# Changing the loops of a nanobody against a putative Se/S carrier protein

The starting design was a nanobody with no settled position on its target, the putative Se/S carrier protein-like domain-containing protein from Thermacetogenium phaeum. All the structures and effects described here came from computational prediction, and real binding may differ.

Target sequence: MADGGGSFAVTVFTFPSTHYALKAEKICQEAGVKALLIPLPRDIRADCGLALILRPAMRLRAEELLKGQDVRWDGVHQLAGEGRQGRMWKNLLADPGEGE

Starting nanobody: QVQLVESGGGSVQAGGSLRLSCAASGYTYKPGLVAWFRQAPGKGDERVAVILIFLNRTNYADSVKGRFTISQDNAKNTVYLQMNSLKPEDTALYYCASIQMDPGFGLKDNWGQGTQVTVSS

The two are predicted to dock like this:
């Protein structure tokens, strides 16, 4: 439904380094798990890295994939999205065949 | 508060070229992703091109591959859509959108108002 209410949520993984974040995205994409890297705003820390966002339904599968290839993450968060964003987020996080 | 302003639209003959700009202002944190969408009259939105800002990775709709190129100029906080070999079916309102994350792990998307592209035979 277009009116998912507060159900427009994403899961956010954080990583100890950019290397882990890049590897995580690649692993997820190769396994068909839709995931996007976005910058994680940090203070002046040298390791202000990337966050991987994906649909909450894919969280457990993503964790299994990452564990299987020794990719470490240091946080997992679930967040709600706001704004006029439904089309964009659904398009970007949906199956490529659905959104392209 | 982020504002996205599109420019560069206009009328052009088939086969011509246009370059659209999406200039961002007012954000505290750079967007992680910028996308161009288009909406022709009576049709739904079509995602045209996407750029992952930090990685400089791009993705395109099949209908525009080989003709359109998305790029960025980080110093100007601007994303471009170079449109070559334009066809009448490219006629649409083109608009950009962005996703960013704030320090509290909030996700925010922003949308521009759009710029009209008209391609005549």
């Amino acid at each position: 439904m277009a009116d998912g209410g507060g159900s427009f949520a994403v899961t956010v993984f954080t990583f100890p380094s950019t290397h882990y974040a890049l590897k995580a995205e690649k692993i997820c994409q190769e396994a068909g798990v839709k995931a996007l890297l976005i910058p994680l705003p940090r203070d002046i820390r040298a390791d202000c890295g990337l966050a991987l966002i994906l649909r909450p339904a894919m969280r457990l599968r993503a964790e299994e994939l990452l564990k299987g290839q020794d990719v470490r993450w240091d946080g997992v968060h679930q967040l709600a999205g706001e704004g006029r964003q439904g089309r964009m987020w659904k398009n970007l996080l949906a199956d490529p065949g659905e959104g392209e | 508060q982020v504002q996205l302003v599109e420019s560069g639209g206009g009328s052009v003959q088939a086969g011509g070229s246009l370059r659209l700009s999406c200039a961002a202002s007012g954000y505290t944190y750079k967007p992680g992703l910028v996308a161009w969408f288009r909406q022709a009259p009576g049709k739904g939105d079509e995602r045209v091109a996407v750029i992952l800002i930090f990685l400089n990775r791009t993705n395109y709709a099949d209908s525009v591959k080989g003709r359109f190129t998305i790029s960025q100029d980080n110093a100007k906080n601007t994303v471009y859509l170079q449109m070559n070999s334009l066809k009448p079916e490219d006629t649409a309102l083109y608009y950009c959108a962005s996703i960013q994350m704030d320090p509290g792990f909030g996700l925010k998307d922003n949308w521009g108002q759009g710029t009209q592209v008209t391609v005549s035979s």

Residues were numbered sequentially along each chain, without an antibody numbering scheme. Each round changed the best nanobody so far, called the parent sequence.

## The binding loops

Round 1 made F54->M/P103->A, in CDR2 and CDR3, and predicted binding was essentially unchanged. An aromatic ring became a flexible chain and a rigid proline became alanine, but the nanobody still had no clear position. The starting design remained the parent sequence.

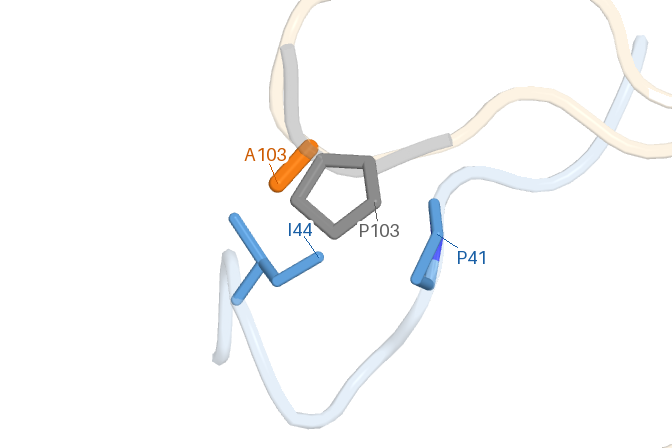
P103->A is shown with target P41 and I44, with the old side chain in gray, the new one in orange and target residues in blue. Only one of the repeated predictions is pictured each time, with dashes for its possible hydrogen bonds; only those that persist from model to model count as bonds in the text.

Round 2, Y29->W/F54->L, left computed binding about level. With a larger ring in CDR1 and a smaller hydrophobic side chain in CDR2, the placement stayed uncertain, and neither change was kept.

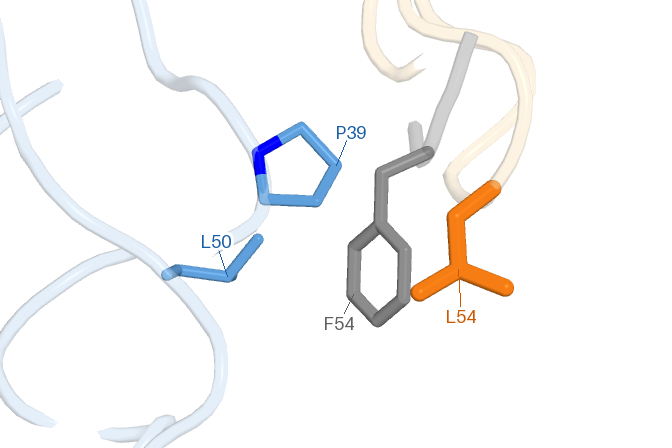
F54->L is shown with target P39 and L50.

In round 3, Y29->V/G32->A/I99->Y gave a poorer predicted binder. CDR1 lost a ring and a flexible glycine, while CDR3 gained a ring. There were no reliable contacts to explain the decline, and the set was dropped.

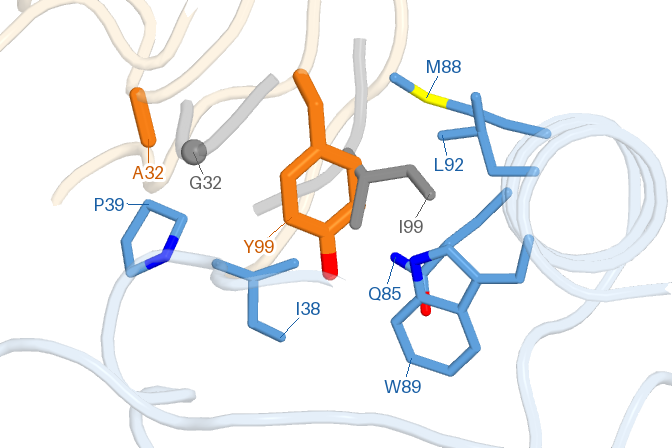
I99->Y/G32->A appears with target I38, P39, Q85, M88, W89 and L92.

## CDR3 and its neighbors

Round 4 made I99->L/M101->I, both in CDR3, and computed binding went up. The nanobody now took a definite position. Its L99 lay against W89 on a target helix, while its I101 nestled among target V12, I38, L40 and L79.

Old and new side chains were all hydrophobic, so the gain probably came from a better match of shape to these nonpolar surfaces. Neither change was tested alone, and both entered the parent sequence.

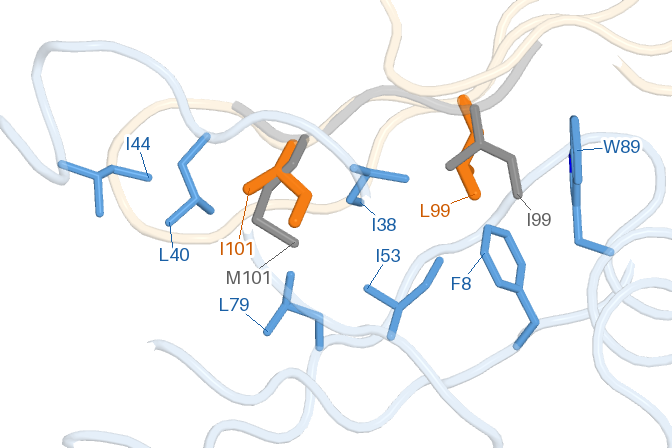
M101->I/I99->L is shown with target F8, I38, L40, I44, I53, L79 and W89.

Round 5, S98->Q/F105->N/L107->I in CDR3, was predicted to impair binding and was discarded. In the parent sequence, S98 had no lasting contact, F105 rested on target T14, H77 and L79, and L107 also met target L79. The variant could not be placed reliably. A small polar asparagine may have been a poor substitute for the ring, though any of the changes could have contributed.

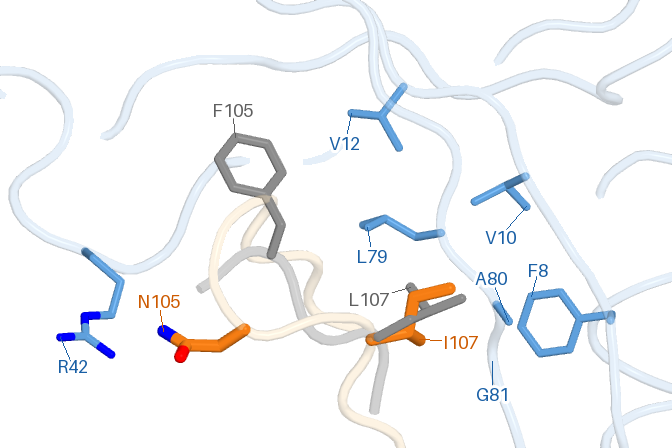
L107->I/F105->N appears with target F8, V10, V12, R42, L79, A80 and G81.

With L33->F/N59->L/I101->V in round 6, one change in each loop, predicted binding was reduced. Binder L33 had touched target L36 and L92, N59 had grazed target K34, and I101 had occupied its hydrophobic cluster. Afterward the placement was uncertain. Phenylalanine might have crowded its site, or the shorter valine might have left a gap, and the parent sequence stood.

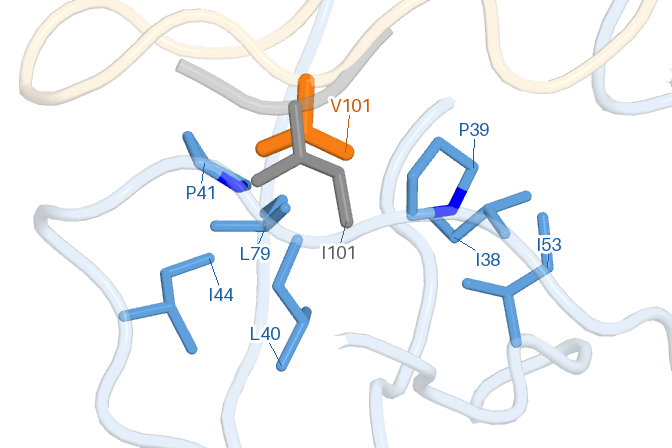
I101->V is shown with target I38, P39, L40, P41, I44, I53 and L79.

Round 7 tried G32->Y alone, in CDR1, and computed binding went down sharply. The glycine had only brushed target P39, yet with tyrosine the nanobody lost its defined position. A large, rigid ring may not have fitted there, and glycine stayed.

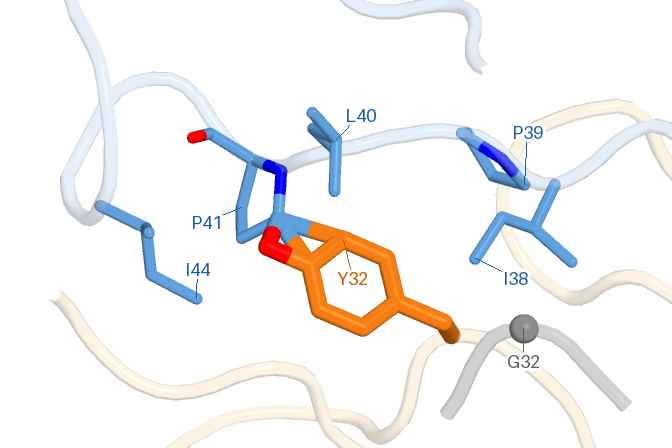
G32->Y appears with target I38, P39, L40, P41 and I44.

Round 8, D109->N in CDR3, was predicted to improve binding. Aspartate had formed a hydrogen bond with target W89. Asparagine kept that bond, added one to the backbone of target Q85, and packed against both residues.

An amide can donate a hydrogen bond to a backbone carbonyl, which a charged carboxylate cannot, and this plausibly explained the gain. Although binder F105 lost contact with target T14, N109 joined the parent sequence.

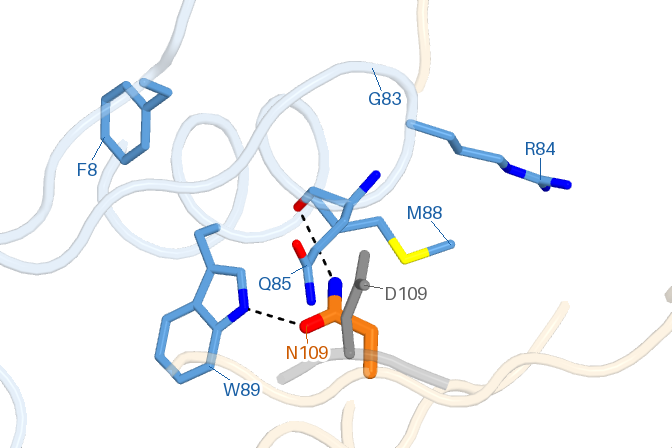
D109->N is shown with target F8, G83, R84, Q85, M88 and W89.

## CDR1 and the target surface around P39 and L92

Round 9 combined G32->N/L99->G and produced a much poorer predicted binder, which was set aside. The complex no longer had a clear arrangement. Glycine removed the side chain that had leaned on target W89 and probably loosened CDR3, but the asparagine near target P39 may also have been costly.

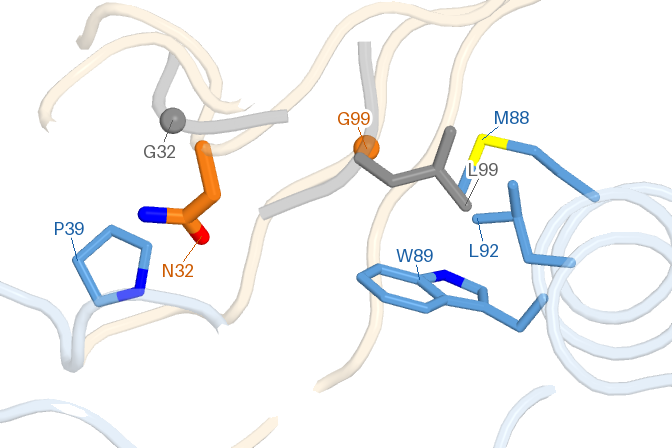
L99->G/G32->N appears with target P39, M88, W89 and L92.

In round 10, A35->D in CDR1 was expected to hurt binding badly. Alanine had made glancing contact with target L92, whereas the aspartate variant found no dependable position. Burying a charge beside a hydrophobic surface costs favorable interactions with water, which was a likely cause. Alanine was retained.

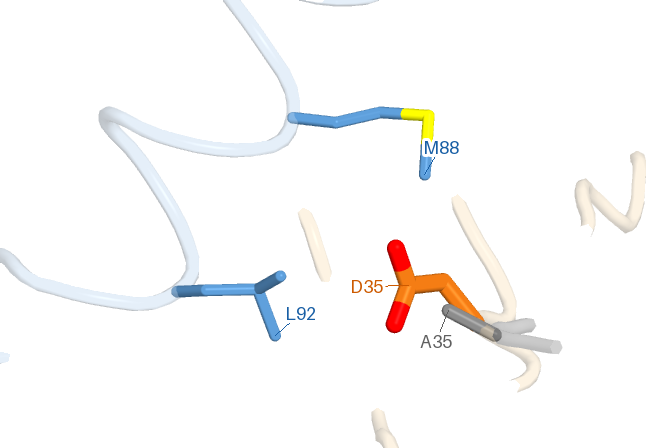
A35->D is shown with target M88 and L92.

Round 11 made G32->S/L107->F, and predicted binding was greatly reduced. Serine gained a hydrogen bond to the backbone of target P39. Phenylalanine kept leucine's contacts with target L79, A80 and W89 and also packed against V10, G81 and Q85, but the hydrogen bond from the binder's backbone to target Q85 disappeared.

Elsewhere, binder L33 left target I38, binder L52 left target L37, and binder I101 exchanged target V12 for W89. The new contacts may have come at the expense of the overall fit, and neither change was kept.

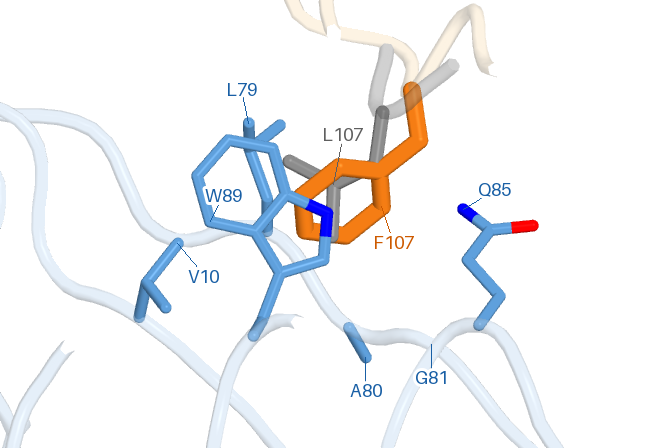
L107->F appears with target V10, L79, A80, G81, Q85 and W89.

Round 12, L99->P in CDR3, made little difference to computed binding. Proline still met target W89 and also reached L92, while binder L33 and V50 lost that same target leucine. Binder L107 gained target V10 and the backbone of binder K108 bonded to target W89, but N109 lost its bond to target Q85. Gains and losses apparently balanced, and leucine stayed in the parent sequence.

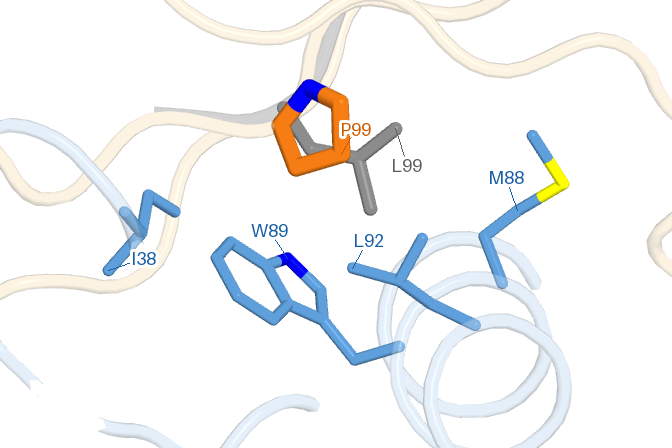
L99->P is shown with target I38, M88, W89 and L92.

In round 13, G32->E gave a better predicted binder and was carried forward. Glutamate packed against target P39, which glycine had only skimmed. Binder Y95 gained a hydrogen bond to target R84, F105 regained target T14, and L107 traded target A80 for V10.

Glutamate's flexible carbon chain could perhaps lie against the proline while its charge stayed in water. That would have been a different fit from tyrosine's bulky ring or the shorter side chains, which had been tried only alongside other changes.

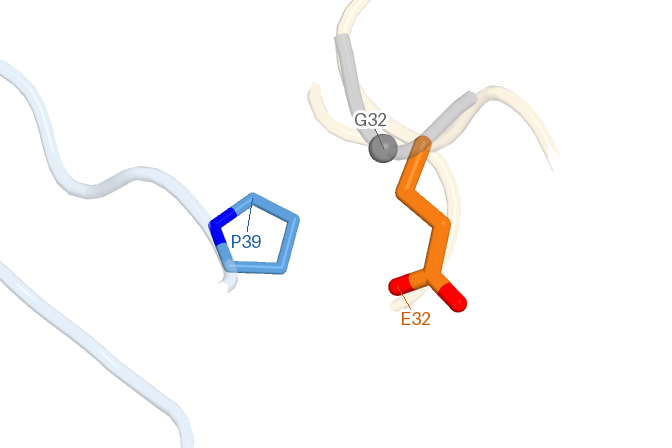
G32->E appears with target P39.

Round 14 made L33->Q in CDR1, and computed binding went down steeply. Glutamine still touched target I38 but no longer reached L92. Binder L55 lost target L37, N59 lost a hydrogen bond to target K34, and L107 shifted from target V10 back to A80. A polar amide seemed poorly suited to a site between hydrophobic side chains, and leucine was retained.

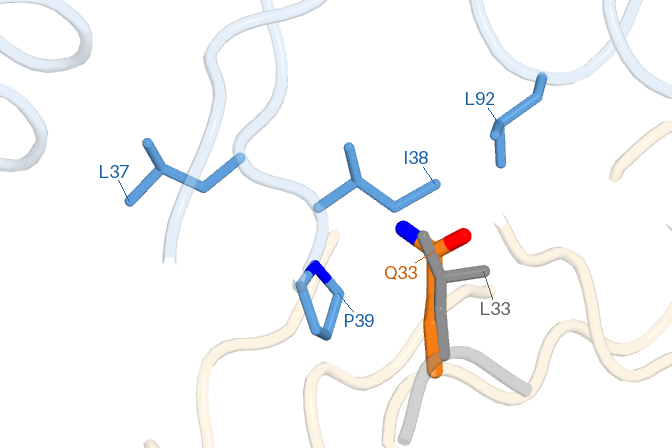
L33->Q is shown with target L37, I38, P39 and L92.

With Y29->F/P31->D/G106->T in round 15, predicted binding was improved. In CDR1, D31 packed against target P39 where proline had made no lasting contact, while F29 gave up tyrosine's faint touch on target P41. Position 106 in CDR3 had no steady partner before or after.

Binder F37, in the framework, gained target N91 and L92, and binder R57 gained target L37. Meanwhile binder E32 lost target P39, L33 lost target L92, and D45 lost a salt bridge to target R84. Such scattered effects suggested that the nanobody had settled a little differently. No single change could be credited, and all three entered the parent sequence.

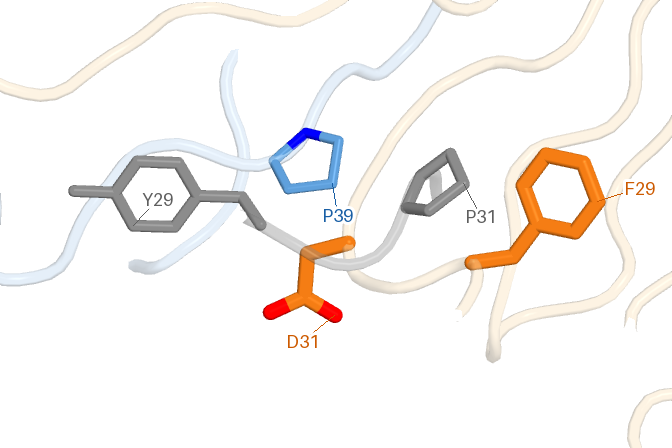
Y29->F/P31->D appears with target P39, with the old binder laid onto the new pose.

## The target's W89 helix and L37 strand

Round 16, L99->A, was expected to hurt binding and was not kept. Leucine had by then covered target M88 and W89, whereas alanine reached only W89. Binder V50 also lost target L92, N59 lost target L36, and N109 lost its hydrogen bond to target W89. A methyl group was probably too small to support the fit against this helix.

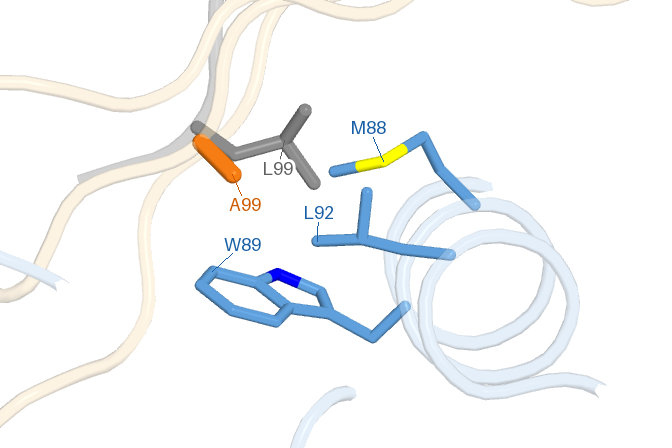
L99->A is shown with target M88, W89 and L92.

After N59->Q/L99->Y/F105->L in round 17, predicted binding was about the same. In CDR2, Q59 kept contact with target L36 and added a hydrogen bond to the backbone of target A35. Binder Y99 covered target M88, W89 and L92 and bonded to the M88 backbone, while binder L105 kept phenylalanine's partners, target I44, H77 and L79.

Other contacts came and went: binder D45 bonded to target N91, for instance, while V50 and A97 lost their hold on the target helix. The added hydrogen bonds brought no net benefit, and the parent sequence stood.

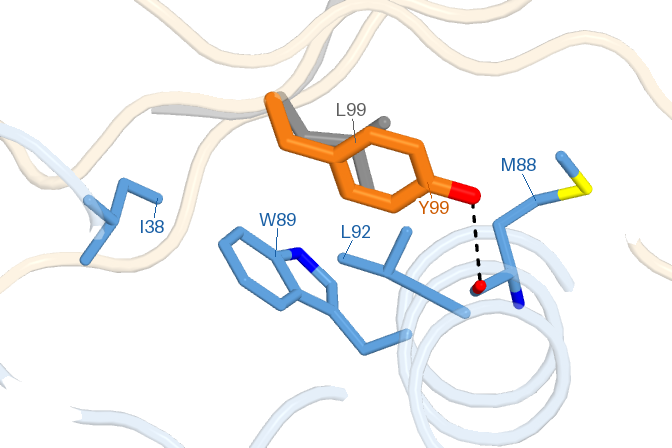
L99->Y appears with target I38, M88, W89 and L92.

Round 18, L52->T/L107->N/K108->S, was predicted to impair binding severely and was rejected. In CDR2, T52 still touched target P39 but replaced packing against target L37 with a hydrogen bond to its backbone. Binder position 108 made only marginal contact either way.

Binder N107 kept target L79 and W89 and formed hydrogen bonds to W89 and the A80 backbone. However, it lost leucine's packing against target V10 and A80 and the backbone bond to target Q85. Nearby, binder F105 moved from target L79 to V12 and T14, and N109 lost target M88. A polar side chain in this largely nonpolar site was a plausible cause.

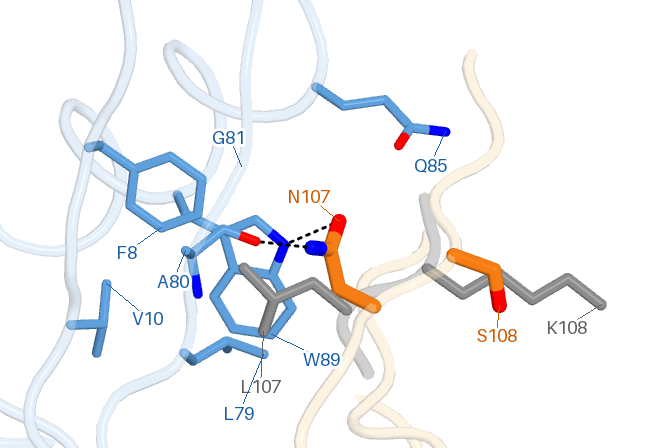
L107->N/K108->S is shown with target F8, V10, L79, A80, G81, Q85 and W89.

Round 19 made L52->T/P103->T, and computed binding held roughly steady. Binder T52 again traded packing for a hydrogen bond to the backbone of target L37. In CDR3, proline had rested on target P41, while threonine only grazed target P41 and D43. Neither change was kept, but the tolerance of T52 here suggested that the previous round's loss came mainly from its CDR3 changes.

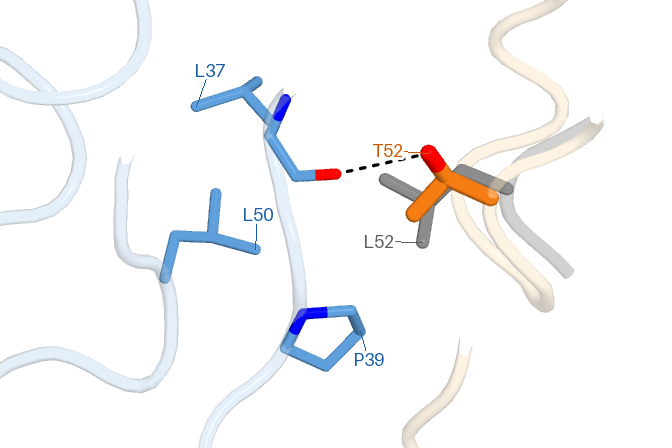
L52->T appears with target L37, P39 and L50.

## The whole interface

The best design was the one from round 15, a far better predicted binder than the start, with a confidently modelled interface. It carried Y29->F/P31->D/G32->E/I99->L/M101->I/G106->T/D109->N.

Final nanobody: QVQLVESGGGSVQAGGSLRLSCAASGYTFKDELVAWFRQAPGKGDERVAVILIFLNRTNYADSVKGRFTISQDNAKNTVYLQMNSLKPEDTALYYCASLQIDPGFTLKNNWGQGTQVTVSS

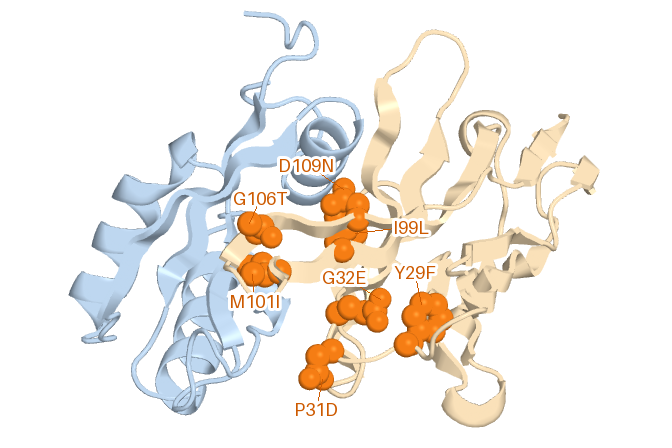
The whole final complex is shown with the target in pale blue, the binder in pale orange and the side chains that differ from the start as orange spheres.

The predictions favored a largely hydrophobic interface led by CDR3. Binder I101 sat among target V12, I38, L40, P41 and L79, F105 covered target I44, H77 and L79, and L107 lay against target V10, L79, A80 and W89. Position 99 suited a side chain large enough to cover the target helix at W89: leucine served, proline did about as well, and tyrosine was tolerated in one combination. Beside it, asparagine at 109 was preferred to aspartate and formed hydrogen bonds with target Q85 and W89.

Around this core, framework F37, Y95 and W111 packed against target M88, and V50 and L52 in CDR2 covered the target strand at L36 and L37. Binder R57 formed a salt bridge with target E25. In CDR1, the predictions favored hydrophobic leucine at 33 and flexible glutamate at 32, with D31 meeting target P39 in the final model.

They disfavored tyrosine at binder position 32, a polar amide at 33, a negative charge at 35 and very small residues at 99. Every replacement of L107 also lowered predicted binding, although always in company with other changes. Overall, the predictions favored keeping the nonpolar surfaces closely matched, and extra hydrogen bonds did not make up for disturbing that fit.